The target was a putative transcriptional regulator from Paenibacillus.

Target sequence: MLIRSNLKKLIEPKGLSVRKVARDINYRLGSVQDMYNDQMERYPRELLTKLCVYLECNIGDLLVLDEEKTTEE

Starting antibody Fv, numbered sequentially along each chain (H: heavy, L: light; target residues unprefixed): VH: QVQLVQSGAEVKKPGASVKVSCETSGYRFDVHKISWVRQAPGHGLEWMGWIFALWDQRNYAQKLQGRVTMTTDTSTSTAYMELRSLRSDDTAVYYCARIRNTFQRMDYWGQGTLVTVSS VL: DIQMTQSPSSVSASVGDRVTITCRASQGIDNELAWFQHKPGKAPKLLIYAASRLESGVPSRFSGSGSGTDFTLTISSLQPEDFATYYCQQTYSSPWTFGQGTRLEIK

Predicted starting complex, target first:
Amino acid sequence: MLIRSNLKKLIEPKGLSVRKVARDINYRLGSVQDMYNDQMERYPRELLTKLCVYLECNIGDLLVLDEEKTTEE
Amino acid sequence: QVQLVQSGAEVKKPGASVKVSCETSGYRFDVHKISWVRQAPGHGLEWMGWIFALWDQRNYAQKLQGRVTMTTDTSTSTAYMELRSLRSDDTAVYYCARIRNTFQRMDYWGQGTLVTVSS
Amino acid sequence: DIQMTQSPSSVSASVGDRVTITCRASQGIDNELAWFQHKPGKAPKLLIYAASRLESGVPSRFSGSGSGTDFTLTISSLQPEDFATYYCQQTYSSPWTFGQGTRLEIK
Repeated sequence: MLIRSNLKKLIEPKGLSVRKVARDINYRLGSVQDMYNDQMERYPRELLTKLCVYLECNIGDLLVLDEEKTTEE
Repeated sequence: QVQLVQSGAEVKKPGASVKVSCETSGYRFDVHKISWVRQAPGHGLEWMGWIFALWDQRNYAQKLQGRVTMTTDTSTSTAYMELRSLRSDDTAVYYCARIRNTFQRMDYWGQGTLVTVSS
Repeated sequence: DIQMTQSPSSVSASVGDRVTITCRASQGIDNELAWFQHKPGKAPKLLIYAASRLESGVPSRFSGSGSGTDFTLTISSLQPEDFATYYCQQTYSSPWTFGQGTRLEIK
């Protein structure tokens, strides 16, 4: 059971690139890329806030507790 | 229903200033940017800049830097655009528009405000 | 600044015709391109965003395509209410620039 980033599912179908999102929210590209790839171990409050405001979503849309998506068990 | 209502037409002399208001309703004002766009007679649309109330951020077209100030009053859900040191080529219809955050799209526009600058 | 160049500058067409308007960016803008319709005395109206996405409430006869530098707005079957000037706009880099406009006259 892990918290997973849902950023890819929120932006990829819309044709939003990671670079576009990072520029629009004024945040480091590498961090947004790590969120996109679900490779971030610690979530900065500022990044989460900016993404939720940008995507007009709740935190539960962006971060999901997903027991069925546990990798490498 | 999202609505943007702008202040009325203005006539100004060169060197003066003008302040156009854009009162919004039907959405949460502070979490979307407001863009300002103008159109001079016989010309196309020209982007002037945007303001984002939530983060107190502004982005002005470089051509207008030093002459334009964009402000907001969140308590009245109103955006303002002030253009100083007016010239005759500032005669235009001035529009405000809401920017949807994703894709930075201007989905709702005010009705326009004619500003005439003449001697 | 990214310059947006539209072609043609004006076009005259009949009801039912297919009309194509092009927009060229002076550098790559990915898909960060919108199309607007502007009628005299009215505010501009958003038609297409992200190069190809139809804005809600816009008739399906409008479509957009392209990426990078070359973009197209197509009206598949022209209606009398489509008389207007059409603008493309990029939001890739500040300042956000518009094309010079294409005036569509309906005969």

All structures and binding effects were computed, so experiments might show otherwise.

## Variant 1

H:R100W/H:T102L replaced an arginine salt-bridged to Glu56 and a threonine resting against Leu16 and Tyr54. Predicted affinity was about unchanged, and the starting design remained the template, or running best. H:Trp100 lay against Glu56 and H:Leu102 against Lys14 and Tyr54, suggesting that the salt bridge was replaceable.

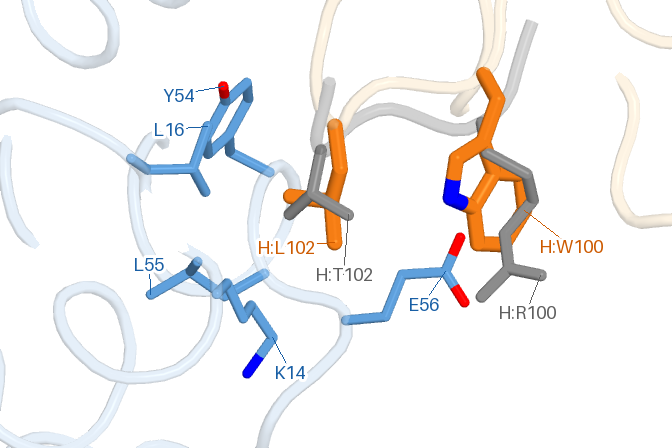
H:R100W/H:T102L near Lys14, Tyr54 and Glu56, with old side chains gray, new ones orange and target residues blue. Here and below, any dashes link polar atoms that lie close in one sampled model; the description keeps to bonds found in a majority of the models.

## Variant 2

H:T102S/L:R53L trimmed the threonine beside Leu16 and Tyr54 and removed an arginine hydrogen-bonded to the Pro13 and Lys14 backbone. The variant was inferior by the score. H:Ser102 only grazed its neighbors and L:Leu53 made no lasting contact; either loss could have been responsible.

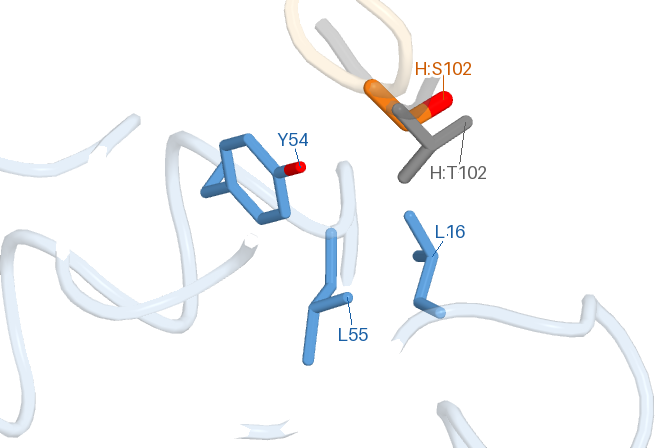
H:T102S beside Leu16, Tyr54 and Leu55.

## Variant 3

H:R100Y/L:E32S exchanged the residues salt-bridged to Glu56 and to Lys20 and Arg23, respectively. The pair was expected to reduce affinity. H:Tyr100 hydrogen-bonded to Glu56, while L:Ser32 scarcely reached Lys20. Since variant 1 had tolerated losing the arginine, the missing carboxylate seemed the likelier cause.

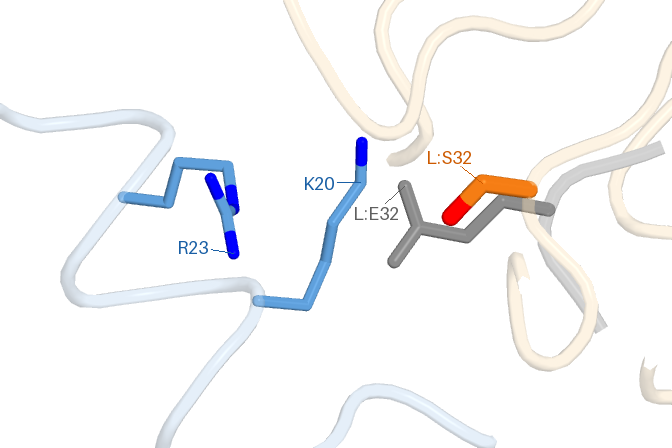
L:E32S beside Lys20 and Arg23.

## Variant 4

H:L54E/H:F103T put polar residues where leucine touched Val53 and phenylalanine touched Lys14 and Leu16. Predicted affinity was far lower. No reliable binding pose emerged, possibly because two hydrophobic contacts were removed together.

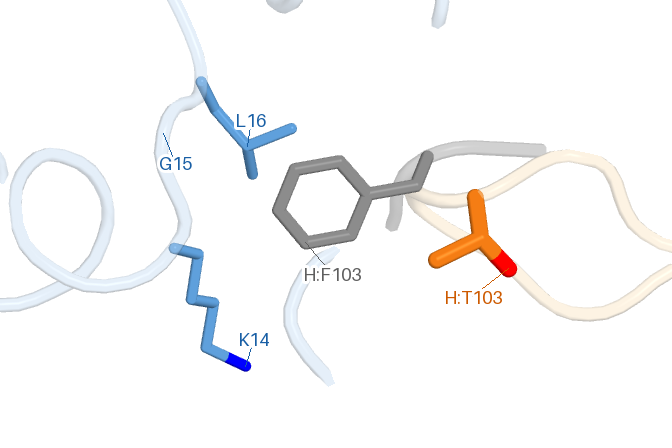
H:F103T with Lys14, Gly15 and Leu16.

## Variant 5

H:N101F/L:N31Y replaced two asparagines: H:Asn101 hydrogen-bonded to the Val53 backbone and leaned on Tyr54, whereas L:Asn31 merely brushed Gly15. The mutations were predicted to destabilize the complex greatly. The antibody could not be placed confidently, perhaps because phenylalanine cannot supply that hydrogen bond.

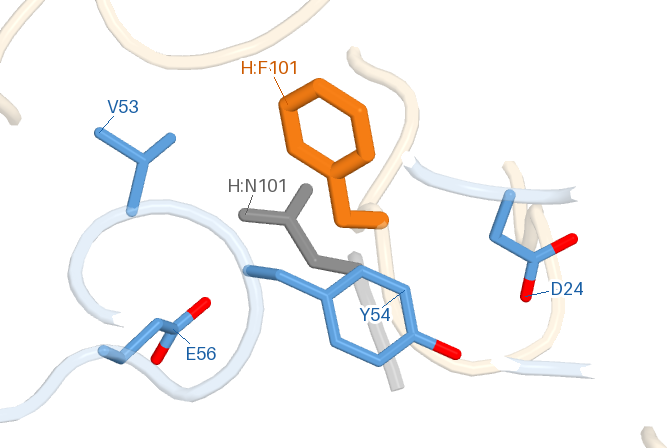
H:N101F with Asp24, Val53, Tyr54 and Glu56.

## Variant 6

H:L54D/L:E32Q/L:Y92E altered the leucine on Val53, the glutamate pairing with Lys20 and Arg23, and a tyrosine grazing Arg23. The variant was far inferior by the score. Its pose was uncertain, though charging a hydrophobic contact and neutralizing a salt-bridge partner were both plausible costs.

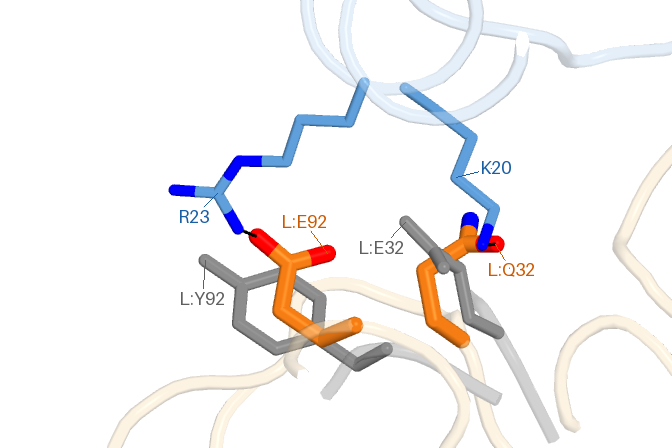
L:E32Q/L:Y92E with Lys20 and Arg23.

## Variant 7

H:R100S/H:F103Y/L:Y92V changed the partner of Glu56, the ring on Lys14 and Leu16, and the tyrosine near Arg23. Predicted affinity stayed about level. H:Ser100 lost contact, H:Tyr103 kept its packing and hydrogen-bonded to the Lys14 backbone, and L:Val92 remained peripheral. Gains and losses may have cancelled.

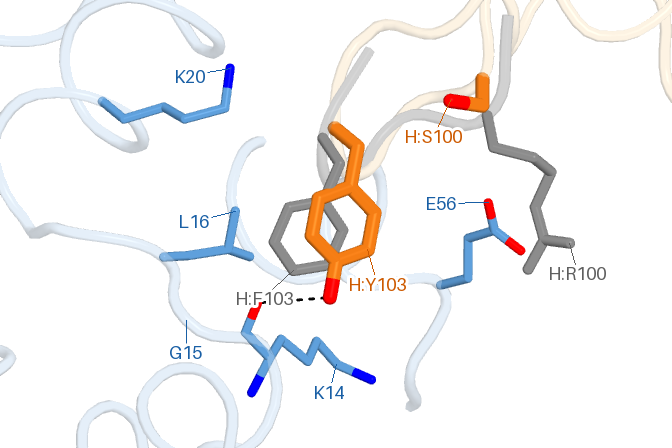
H:R100S/H:F103Y near Lys14, Leu16 and Glu56.

## Variant 8

L:D30E/L:Y92F lengthened an aspartate with no stable contact and took the hydroxyl off the tyrosine near Arg23. The pair was expected to enhance affinity and entered the template. L:Glu30 formed a salt bridge with Arg23, which L:Phe92 still only skimmed. Glutamate's extra reach probably helped, although neither mutation was tested alone.

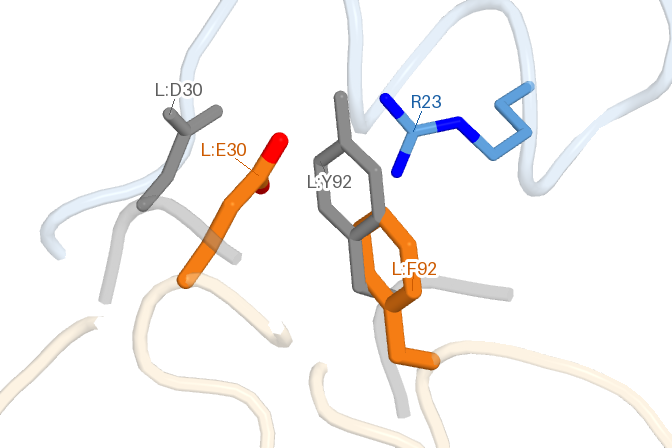
L:D30E/L:Y92F beside Arg23.

## Variant 9

H:W55F/H:T102M replaced the tryptophan on Thr49 and the threonine on Leu16 and Tyr54. The variant was comparable by the score and was not kept. H:Phe55 added Lys50, and H:Met102 added Lys14 and Leu55. However, H:Phe103 lost contact with Lys14 and Lys20, and L:Arg53 with Pro13, possibly offsetting the new packing.

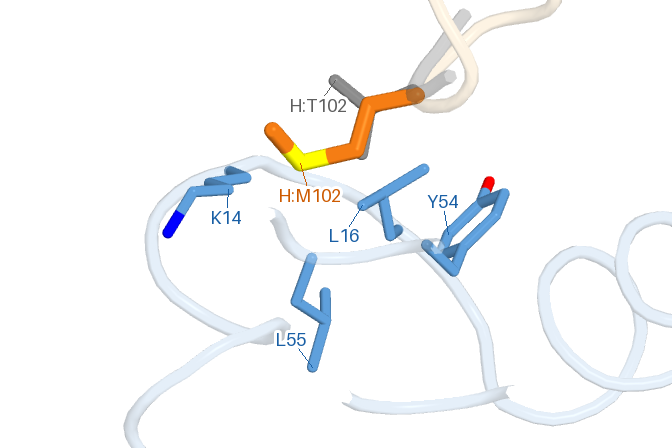
H:T102M among Lys14, Leu16, Tyr54 and Leu55.

## Variant 10

H:V31Q/H:L54S/H:N101Y changed three residues around Val53: one grazing it, one packed against it and one bonded to its backbone. Predicted affinity was much lower. No dependable pose was found; as in variant 5, replacing the small H:Asn101 amide with a ring may have contributed.

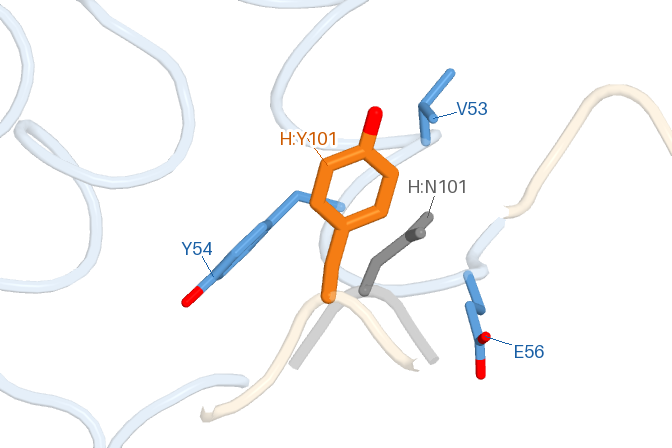
H:N101Y with Val53, Tyr54 and Glu56.

## Variant 11

H:W55F/H:Q57E/H:R100A changed the tryptophan on Thr49, a glutamine without a steady partner, and the arginine paired with Glu56. The combination was predicted to stabilize the complex and became the template. H:Glu57 salt-bridged to Lys50 despite nearby Glu46, H:Phe55 met Thr49 and Lys50, and H:Ala100 made no lasting contact. Elsewhere, H:Lys33 and H:Gln104 engaged Asp24. The new charge pair seemed the likeliest benefit, since H:W55F and removal of the arginine had each appeared in neutral variants.

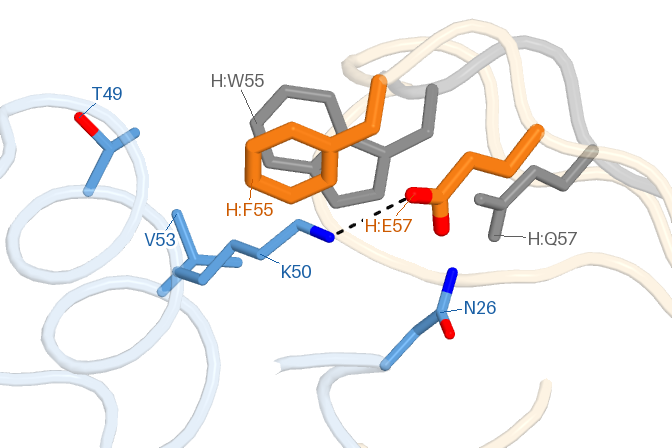
H:W55F/H:Q57E near Asn26, Thr49, Lys50 and Val53.

## Variant 12

H:E57M/L:F92W replaced the glutamate paired with Lys50 and enlarged a ring that by now rested on Arg23. The mutations were expected to reduce affinity sharply. H:Met57 touched only Asn26. The L:Trp92 backbone hydrogen-bonded to Arg23, but L:Glu30 lost its bridge there. Two lost salt bridges probably outweighed the new contacts.

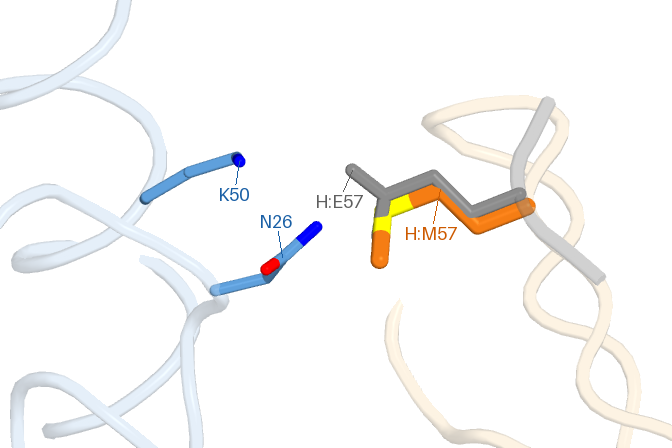
H:E57M beside Asn26 and Lys50.

## Variant 13

H:V31T/H:T102M changed a valine then packed against Val53 and the threonine on Leu16 and Tyr54. Predicted affinity was higher, and both mutations were carried forward. H:Met102 spanned Lys14, Leu16, Tyr54 and Leu55, while H:Thr31 eased off Val53 and H:Leu54 regained contact with it. Flexible methionine appeared to suit this largely nonpolar patch, though variant 9 suggested that any benefit depended on context.

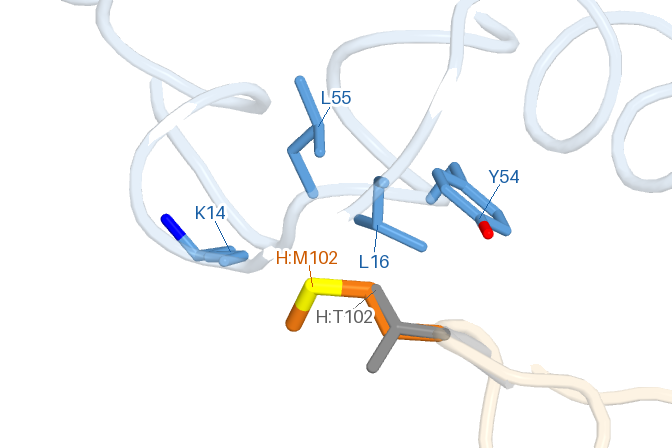
H:T102M with Lys14, Leu16, Tyr54 and Leu55.

## Variant 14

H:E57F/L:F92Q replaced the glutamate that bridged to Lys50 and now hydrogen-bonded to Asn26, plus the ring on Arg23. The variant was markedly inferior by the score. H:Phe57 lay against Asn26 and Lys50, and L:Gln92 hardly reached Arg23. Nonpolar contact apparently could not substitute for the charge pair.

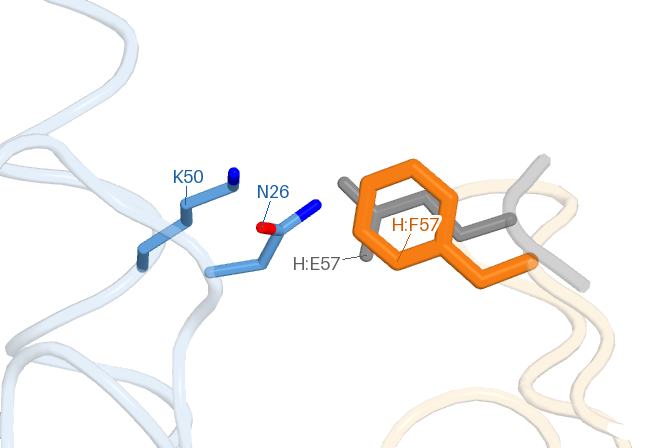
H:E57F beside Asn26 and Lys50.

## Variant 15

H:E57N/H:M102W changed the same partner of Asn26 and Lys50, and the methionine spanning Lys14, Leu16, Tyr54 and Leu55. The pair was predicted to destabilize the complex severely. H:Trp102 kept those neighbors and added Glu56 and a bond to the Tyr54 backbone, but H:Asn57 disengaged. This again implicated the glutamate, without excluding a cost from tryptophan's bulk.

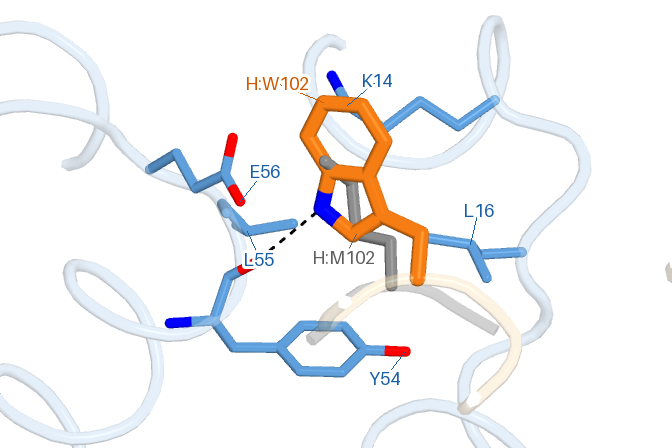
H:M102W among Lys14, Leu16, Tyr54, Leu55 and Glu56.

## Variant 16

L:E32D/L:S94D shortened the glutamate bridging Lys20 and Arg23 near Asp24, and charged a serine with no regular partner. Predicted affinity was essentially the same, so the template stood. L:Asp32 kept both bridges and avoided Asp24, while L:Asp94 remained unengaged. Either acid seemed adequate at L:32.

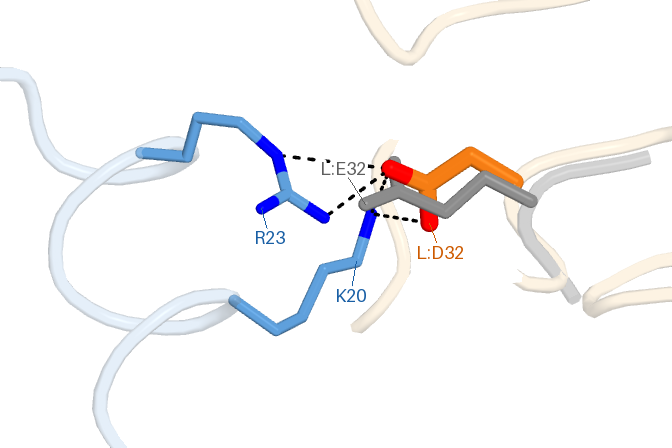
L:E32D beside Lys20 and Arg23.

## Variant 17

H:F55Y/H:N101Q added a hydroxyl to the ring on Thr49 and Lys50 and lengthened the asparagine bonded to the Val53 backbone. This was expected to reduce affinity greatly. H:Gln101 still touched Val53 but lost the hydrogen bond, H:Tyr55 left Thr49, and the bonds from H:Lys33 to Asp24 and H:Glu57 to Asn26 disappeared. The longer amide may have fitted poorly, although the hydroxyl could also have mattered.

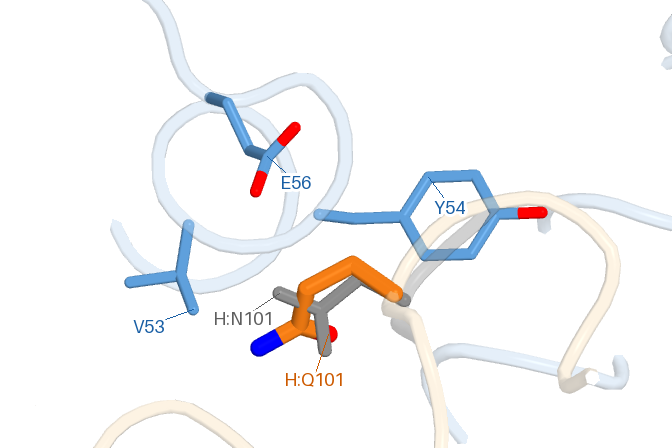
H:N101Q beside Val53, Tyr54 and Glu56.

## Variant 18

H:K33Y/H:M102I replaced the lysine bonded to the Asp24 backbone and the methionine contacting Lys14, Leu16, Tyr54 and Leu55. Predicted affinity was lower. H:Tyr33 preserved the bond, but H:Ile102 lost Tyr54 and Leu55, suggesting that the shorter, branched side chain could not span the patch.

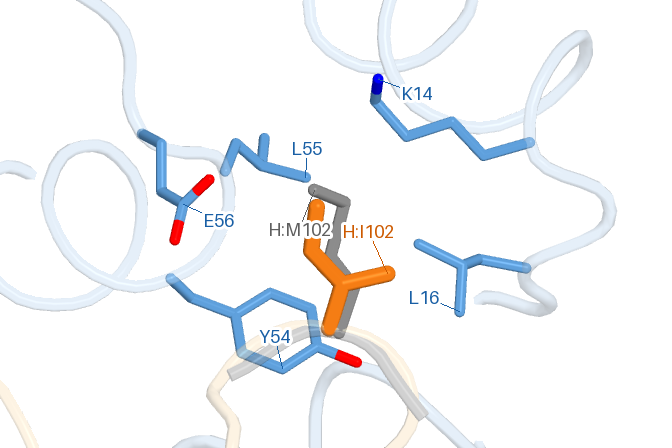
H:M102I with Lys14, Leu16, Tyr54 and Leu55.

## Final design and target preferences

Variant 13 was the best overall, far superior to the start by the score and with a confidently predicted interface. It carried H:V31T/H:W55F/H:Q57E/H:R100A/H:T102M and L:D30E/L:Y92F.

Final sequence: VH: QVQLVQSGAEVKKPGASVKVSCETSGYRFDTHKISWVRQAPGHGLEWMGWIFALFDERNYAQKLQGRVTMTTDTSTSTAYMELRSLRSDDTAVYYCARIANMFQRMDYWGQGTLVTVSS VL: DIQMTQSPSSVSASVGDRVTITCRASQGIENELAWFQHKPGKAPKLLIYAASRLESGVPSRFSGSGSGTDFTLTISSLQPEDFATYYCQQTFSSPWTFGQGTRLEIK

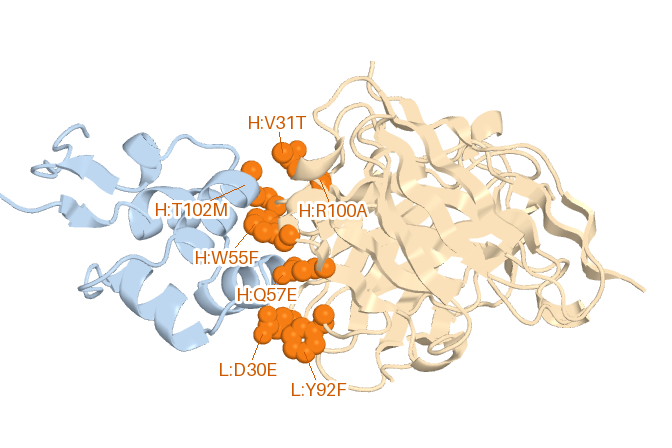
The final complex, with the target pale blue, the binder pale orange and mutated side chains as orange spheres.

The predictions favored acids facing the target's basic residues: H:Glu57 at Lys50, L:Glu30 at Arg23, and glutamate or aspartate at L:32 for Lys20 and Arg23. They also favored nonpolar packing, with H:Met102 across Lys14, Leu16, Tyr54 and Leu55, H:Leu54 on Val53, and aromatic rings at H:55 (Thr49 and Lys50), H:103 (Leu16) and L:92 (Arg23). H:Asn101 supplied a hydrogen bond to the Val53 backbone, whereas the salt bridge from H:100 to Glu56 appeared dispensable.

Because mutations always came in groups, individual roles remained inferences. With that caveat, the predictions argued against removing the acid at H:57 or L:32, enlarging H:Asn101, making H:54 polar, or placing serine or isoleucine at H:102.